# A helical minibinder against a bacterial isomerase

The starting design is a 68-residue minibinder whose three helices gather around an exposed leucine of its target, 5-carboxymethyl-2-hydroxymuconate Delta-isomerase from Actinomycetes. Every structure and binding effect described here is a computational prediction, not a measurement.

Target sequence: MPHLIIEYTADLDLHPDFDARALLGAGLQAVRDAGVYDMPTAKGRIRPLDVFSLDHPHSGKAFVSVVLRILPGRTVEQRRDTSRAITDAVVATLPAAAAVTVSTEVVEMERESYTKVAVGVRPGTESR

Starting binder: SEEFSEEEEEEQKEKFRELIRIYRELKREGKENSEEMKEVKEEIWEILQKYLNNPEIYDEMIDIYPSQ

Structure prediction before any mutation:
Amino acid sequence: MPHLIIEYTADLDLHPDFDARALLGAGLQAVRDAGVYDMPTAKGRIRPLDVFSLDHPHSGKAFVSVVLRILPGRTVEQRRDTSRAITDAVVATLPAAAAVTVSTEVVEMERESYTKVAVGVRPGTESR
Amino acid sequence: SEEFSEEEEEEQKEKFRELIRIYRELKREGKENSEEMKEVKEEIWEILQKYLNNPEIYDEMIDIYPSQ
Repeated sequence: MPHLIIEYTADLDLHPDFDARALLGAGLQAVRDAGVYDMPTAKGRIRPLDVFSLDHPHSGKAFVSVVLRILPGRTVEQRRDTSRAITDAVVATLPAAAAVTVSTEVVEMERESYTKVAVGVRPGTESR
Repeated sequence: SEEFSEEEEEEQKEKFRELIRIYRELKREGKENSEEMKEVKEEIWEILQKYLNNPEIYDEMIDIYPSQ
């Protein structure tokens, strides 16, 4: 069950060529293209950060933080390749003129402490 | 050596405030994908780019945005 979580500094919303929906879509597509994830169960989300701090403006004032949370079962190499692919895909959606730092981490969730329940099952959509 | 006039800085902040007001009006009207919105964002980003290497001024301008 992959959870793709993206946060970005809200100043990016003011950039004419920034598109948060495209950024999230590119990240999810990179996870899909990796070929080792259960995409029908994947959940993606992206949100602006209204409050942020950059200790120093060496590379710019904006950042994008990406975390992919997965259950165990992928190798270190698969997780490394995934984080690189997501980073590259996110960078490709960013405005060329913006100074943006992109950070991506793939994190394994502990299976024994992960719980998922469906509420309000729709007719004909029930799965087992 | 001072490269920036306080008067010029205040002019840019006032322009930024007006552009943010227009940005929010266009968003409220459902015109996020309009030519007007694109032009407003271009002007906003031109201002922000001037201060990418001046974090104190940049942060002051960004604080205007979420204060609305």

The binder's Ile20, Tyr23, Lys41, Ile44 and Tyr65 surround that leucine, the target's Leu14. Binder Trp45 lies against target His15 and Pro16, while binder Tyr58 and Ile62 meet target Asp11. Each variant is compared with the baseline, the best design up to that point.

## The second helix and its neighbours

Would changing glutamate 42 to glutamine and tyrosine 58 to methionine be a step backward? Yes, predicted binding worsens sharply, and no reliable pose emerges. Binder Glu42 rests on target Pro16, while Tyr58 hydrogen-bonds to target Asp11 and leans on Lys61. Methionine lacks the hydroxyl for that bond, a plausible cause, though either substitution could contribute.

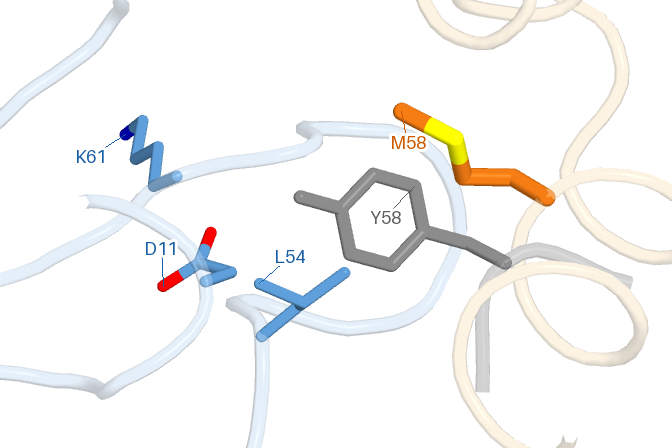
Tyrosine 58 to methionine near target Asp11 and Lys61, with the old side chain gray, the new one orange and target residues blue. Here and below, any dashes link polar atoms that lie close in one sampled model; the text goes by what most predictions agree on, which may be fewer bonds.

Do glutamine 49 to tryptophan and leucine 52 to glutamine cost us anything? No, predicted binding holds. Where glutamine only grazed target Ala97, Trp49 covers Ala97 and Ala98. Binder Gln52 keeps the contact with target Lys61 and adds a backbone hydrogen bond, and binder Trp45 gains contacts too. The larger interface brings no clear benefit, so the baseline stays.

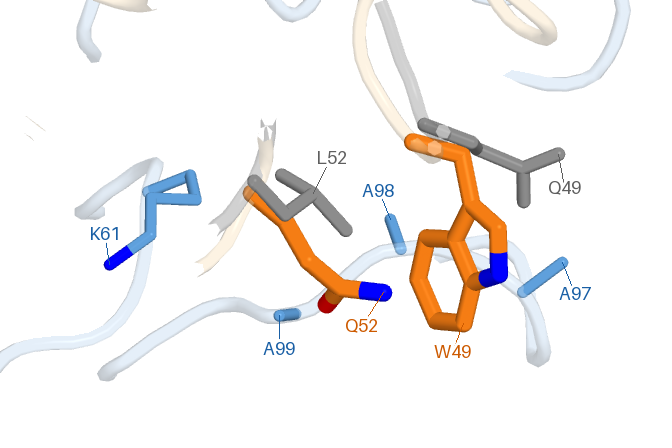
Glutamine 49 to tryptophan and leucine 52 to glutamine beside target Lys61, Ala97 and Ala98.

Is the variant with phenylalanine 16 to methionine and isoleucine 44 to threonine a worse binder? Yes, it is predicted to be worse, and its placement is uncertain. In the baseline, binder Phe16 brushes target Leu14 and Ile44 sits against it. A smaller, polar threonine probably suits that greasy neighbour poorly, but the substitutions cannot be judged separately.

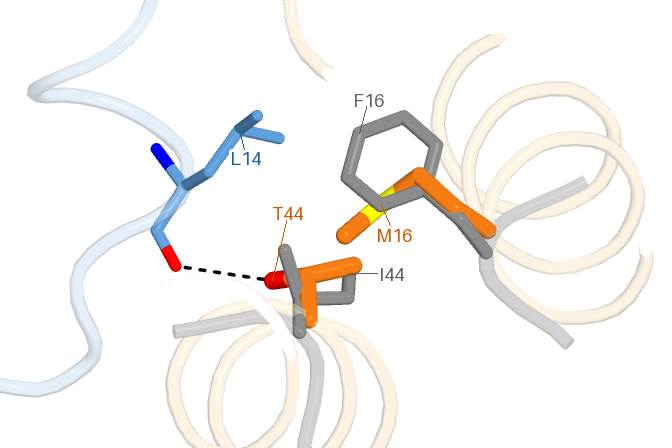
Phenylalanine 16 to methionine and isoleucine 44 to threonine around target Leu14.

Would lysine 41 to tryptophan with tyrosine 65 to valine set the binder back? Yes, predicted binding falls steeply, with no dependable pose. Binder Lys41 runs along target Leu14, His15 and Pro16 and hydrogen-bonds to the Asp13 backbone, a reach that a rigid ring may not reproduce. Valine may also be too short to follow Tyr65 onto target Ala10 and Leu14.

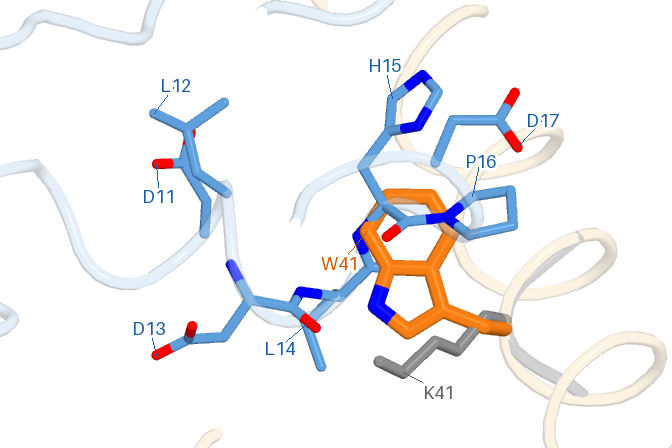
Lysine 41 to tryptophan, laid onto the earlier design's pose, near target Asp13, Leu14, His15 and Pro16.

Is any binding lost with glutamine 49 to proline and tyrosine 58 to phenylalanine? Yes, a great deal in the prediction, which finds no convincing pose. Binder Gln49 hardly meets target Ala97, but proline could disrupt the second helix. Phenylalanine keeps the ring of Tyr58 without the hydroxyl that bonds to target Asp11. Either could explain the loss.

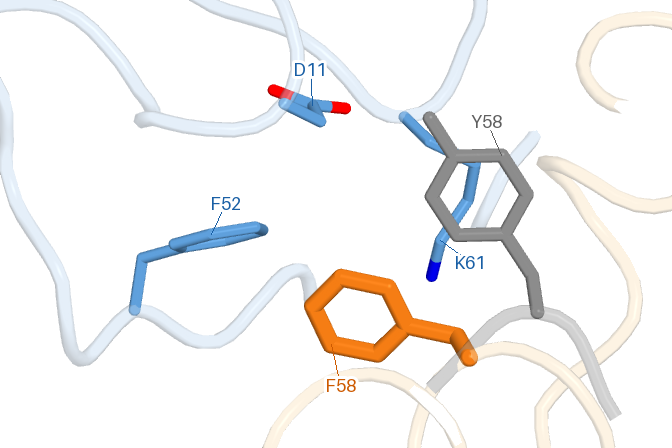
Tyrosine 58 to phenylalanine, laid onto the earlier design's pose, near target Asp11, Phe52 and Lys61.

## The rim of the interface

Does the variant with glutamate 42 to threonine and leucine 52 to alanine bind worse than the baseline? No, it is predicted to bind better, and both substitutions carry forward. The shorter side chains now only skim their former partners, target Pro16 and Lys61. Binder Trp45 gains target Leu14 but loses Ala98 and its hydrogen bond to His15. These contacts do not readily explain the gain, though removing a negative charge near the target's aspartates may help.

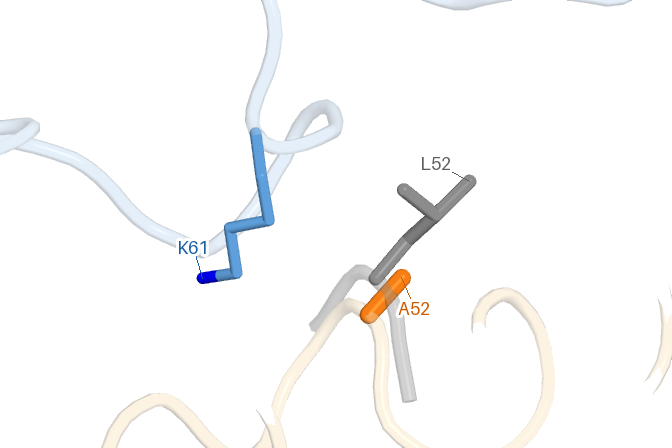
Leucine 52 to alanine beside target Lys61.

Would leucine 48 to phenylalanine and asparagine 53 to aspartate be a step backward? Yes, a large one for predicted binding. Binder Leu48 lightly touches target Leu14, whereas Phe48 holds no consistent contact, and Asp53 draws back from target His58. Binder Pro55 picks up His58, but Trp45 and Ile62 both lose target Asp11. The bulky ring may disturb packing between the helices.

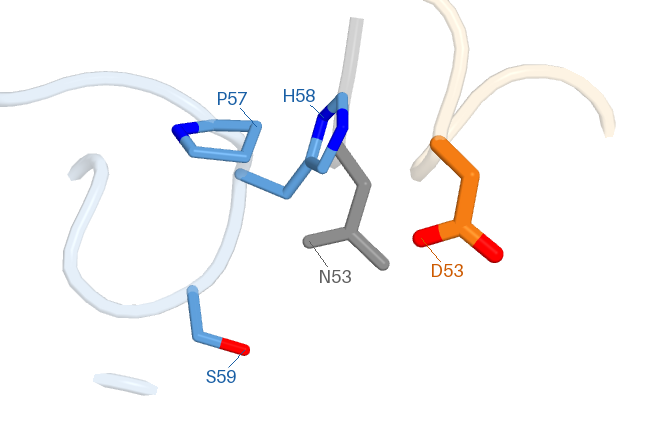
Asparagine 53 to aspartate near target Pro57, His58 and Ser59.

Do threonine 42 to valine and tyrosine 65 to lysine cost us binding? Yes, predicted binding drops and the pose moves. Binder Val42 and Trp45 settle onto target Pro16, but Trp45 leaves Asp11. Binder Lys65 gives up tyrosine's contacts with target Ala10 and Leu14 and only just reaches Asp50. Uncovering Leu14 may outweigh the gain at Pro16.

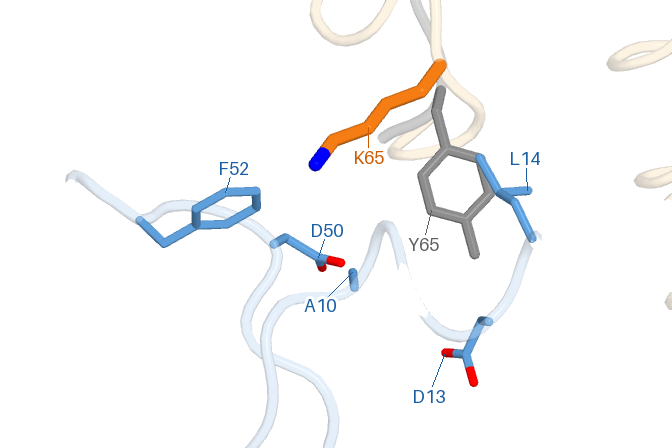
Tyrosine 65 to lysine near target Ala10, Leu14 and Asp50.

## Along the target's Asp11 to Asp17

Is the variant with lysine 38 to glutamine and leucine 48 to phenylalanine worse than the baseline? Yes, far worse by prediction, with no trustworthy pose. Neutral glutamine cannot form the salt bridge that binder Lys38 makes with target Asp17. However, Phe48, replacing a leucine at the edge of target Leu14, has already featured in a large loss and may be responsible.

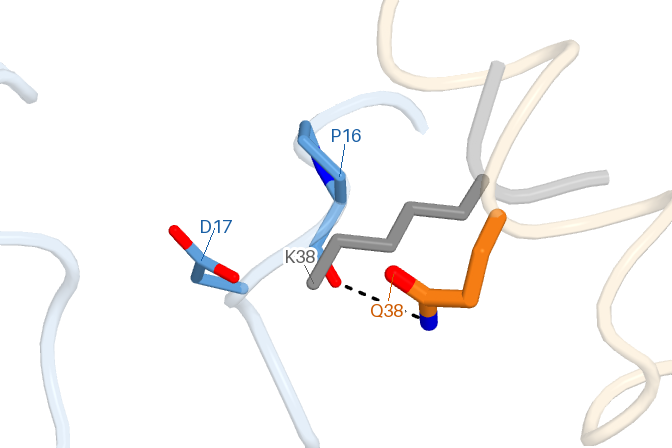
Lysine 38 to glutamine near target Pro16 and Asp17.

Would lysine 41 to arginine with tyrosine 58 to methionine be a setback? Yes, predicted binding worsens greatly, and the binder cannot be placed reliably. Arginine keeps the charge, but its broad tip may not suit lysine's approach to the target's Asp13 backbone. Met58 again removes the hydroxyl that bonds to target Asp11, so arginine cannot be singled out.

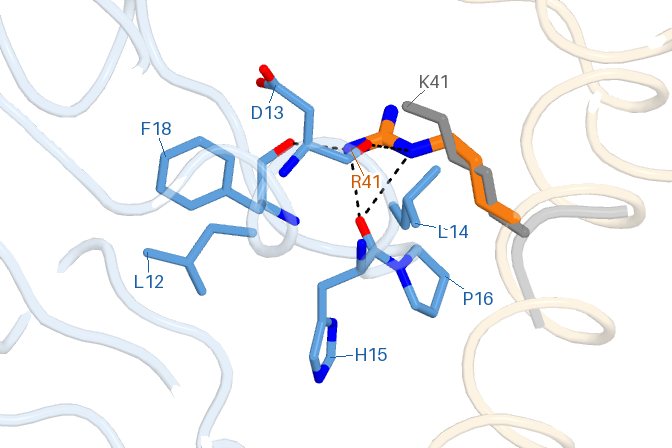
Lysine 41 to arginine beside target Asp13, Leu14, His15 and Pro16.

Do lysine 38 to arginine and isoleucine 62 to methionine cost us anything? No, they gain predicted binding, and both join the baseline. Binder Arg38 keeps the salt bridge to target Asp17, while also lying on Pro16 and hydrogen-bonding to its backbone. Binder Met62 retains target Asp11 and Phe52 and extends to Leu14, which Trp45 releases. Longer reach may help at either position.

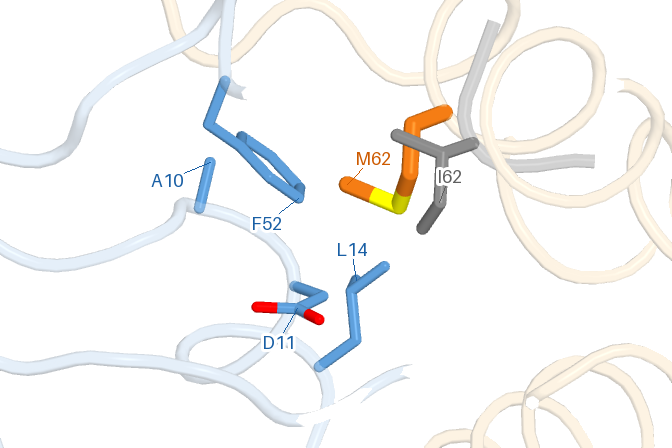
Isoleucine 62 to methionine among target Ala10, Asp11, Leu14 and Phe52.

Is the variant with phenylalanine 16 to tyrosine and methionine 62 to glutamine a poorer binder? Yes, it is predicted to be much poorer. Binder Tyr16 grazes target Leu14 just as phenylalanine does. Binder Gln62 keeps target Phe52 but loses Asp11 and Leu14, and Tyr58 stops packing against Asp11. Glutamine is about as long as methionine, so its polarity is a likely problem, though the new hydroxyl at position 16 could matter too.

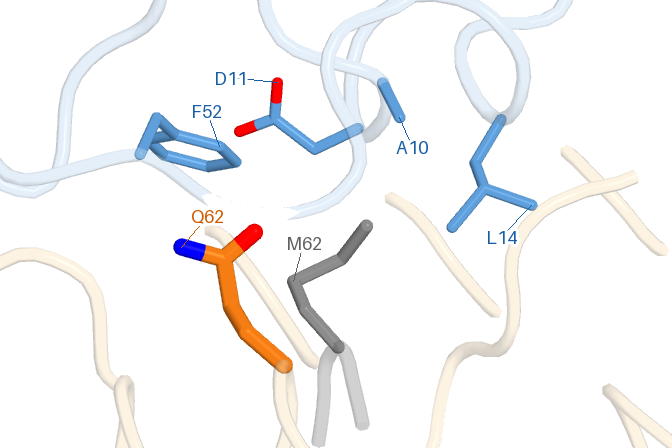
Methionine 62 to glutamine near target Asp11, Leu14 and Phe52.

## Around Leu14 and out to the loops

Would glutamate 25 to arginine and isoleucine 44 to leucine be a step backward? No, a step forward in predicted binding, and both are kept. Binder Leu44 sits against target Leu14 as isoleucine did, and binder Tyr65 gains a hydrogen bond to target Asp13. Position 25 has no lasting contact before or after. Leucine may fit more snugly, or the charge reversal may favor this acidic patch from a distance.

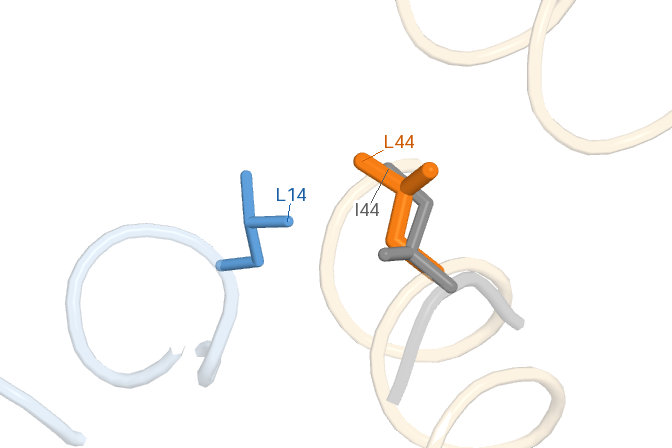
Isoleucine 44 to leucine against target Leu14.

Is binding lost with tryptophan 45 to phenylalanine and asparagine 53 to glycine? Yes, the predicted loss is large. Binder Trp45 spans target Asp11, Leu12 and His15, while the smaller ring keeps only His15. Binder Tyr58 also loses target Phe52, and Tyr65 its bond to Asp13. The reduced coverage is a likely cause, although Gly53, which just brushes target Lys61, may also loosen its loop.

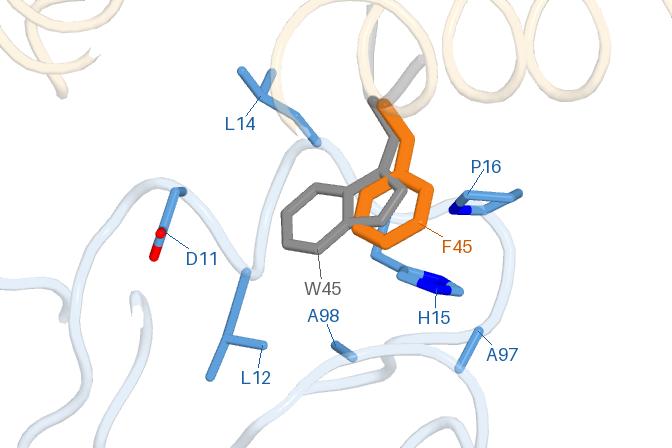
Tryptophan 45 to phenylalanine near target Asp11, Leu12 and His15.

Is the variant with serine 1 to asparagine and asparagine 53 to histidine worse than the baseline? No, it is predicted to be about equivalent, and the baseline stands. Position 1 makes no steady contact either way. Unlike the asparagine it replaces, binder His53 rests on target His58 and hydrogen-bonds to the Pro57 backbone. Such outlying contacts seem to add little.

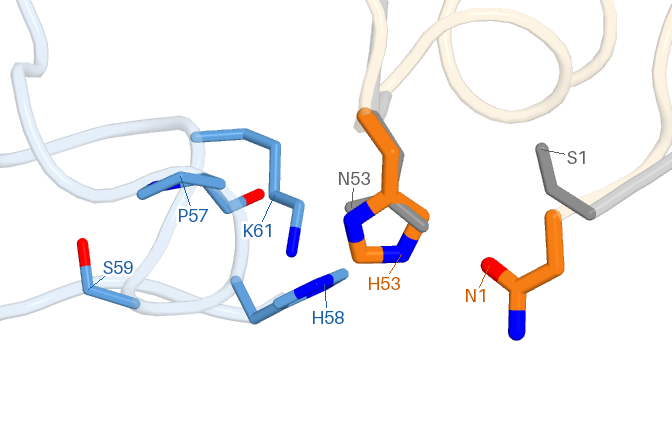
Serine 1 to asparagine and asparagine 53 to histidine, with target Pro57, His58 and Ser59.

Would lysine 41 to isoleucine and leucine 48 to alanine move the binder backward? Yes, predicted binding worsens severely, leaving no credible pose. Isoleucine has no side-chain donor for the target's Asp13 backbone. Binder Leu48 by now sits firmly against target Leu14, and alanine would probably leave a gap there. Either change could be damaging.

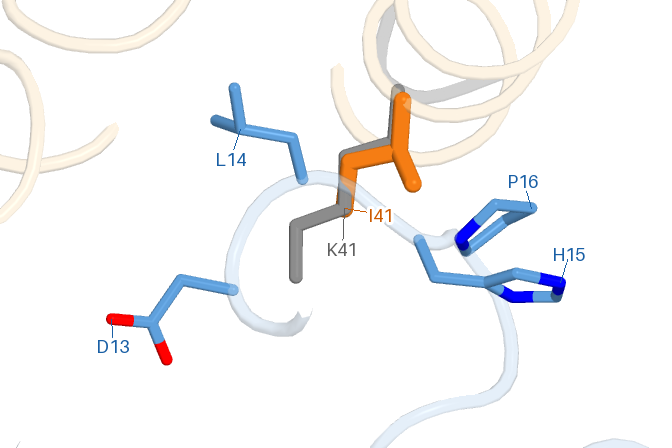
Lysine 41 to isoleucine, laid onto the earlier design's pose, beside target Asp13, Leu14, His15 and Pro16.

Do glutamate 60 to lysine and tyrosine 65 to arginine cost us anything? No, predicted binding stays level, and the baseline is unchanged. Position 60 has no persistent contact in either form. Binder Arg65 trades target Ala10 and Asp13 for a salt bridge with Asp50. It still covers Leu14, which Lys65 did not, although binder Ile20 and Met62 lose that contact. The new ion pair may offset these losses.

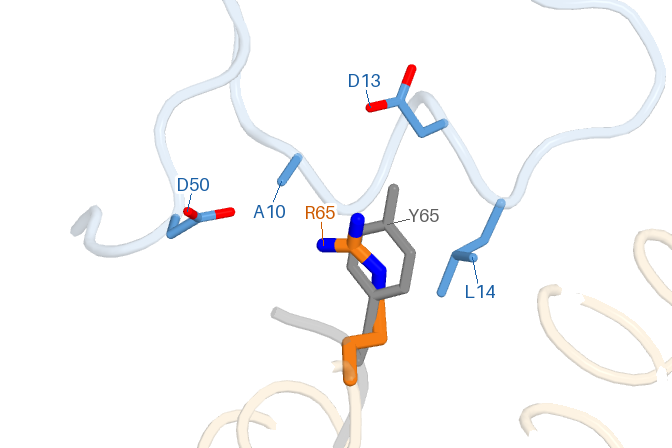
Tyrosine 65 to arginine near target Ala10, Asp13, Leu14 and Asp50.

## The whole interface

The best design carries Arg25, Arg38, Thr42, Leu44, Ala52 and Met62. It is predicted to bind far better than the start, with a confidently modelled interface.

Final binder: SEEFSEEEEEEQKEKFRELIRIYRRLKREGKENSEEMREVKTELWEILQKYANNPEIYDEMMDIYPSQ

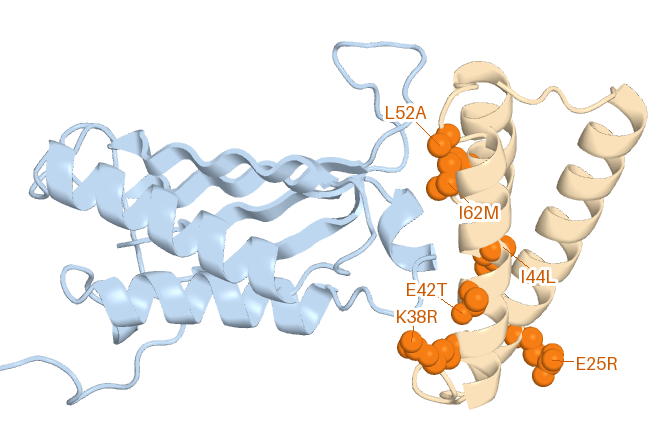
The final complex, with the target pale blue, the binder pale orange and side chains that differ from the start as orange spheres.

Because substitutions come in pairs, the preference at any single position is an inference. The predictions favor a largely hydrophobic cup around target Leu14, formed by binder Phe16, Ile20, Tyr23, Leu44, Leu48, Met62 and Tyr65. Position 48 seems to need leucine's size, and position 65 accepts tyrosine or arginine, both of which reach Leu14 and a nearby aspartate.

Around the cup, they favor binder Lys41 bonding to the target's Asp13 backbone, Tyr58 offering its hydroxyl to target Asp11, Arg38 pairing with target Asp17, and the broad ring of Trp45 across target Asp11, Leu12 and His15. Small side chains suffice at binder positions 42 and 52, and extra rim contacts bring no clear gain. The predictions argue against polar side chains at 44 or 62, a smaller ring at 45, a neutral residue at 38, proline in the second helix, and the replacements tried for Lys41, Leu48 and Tyr58.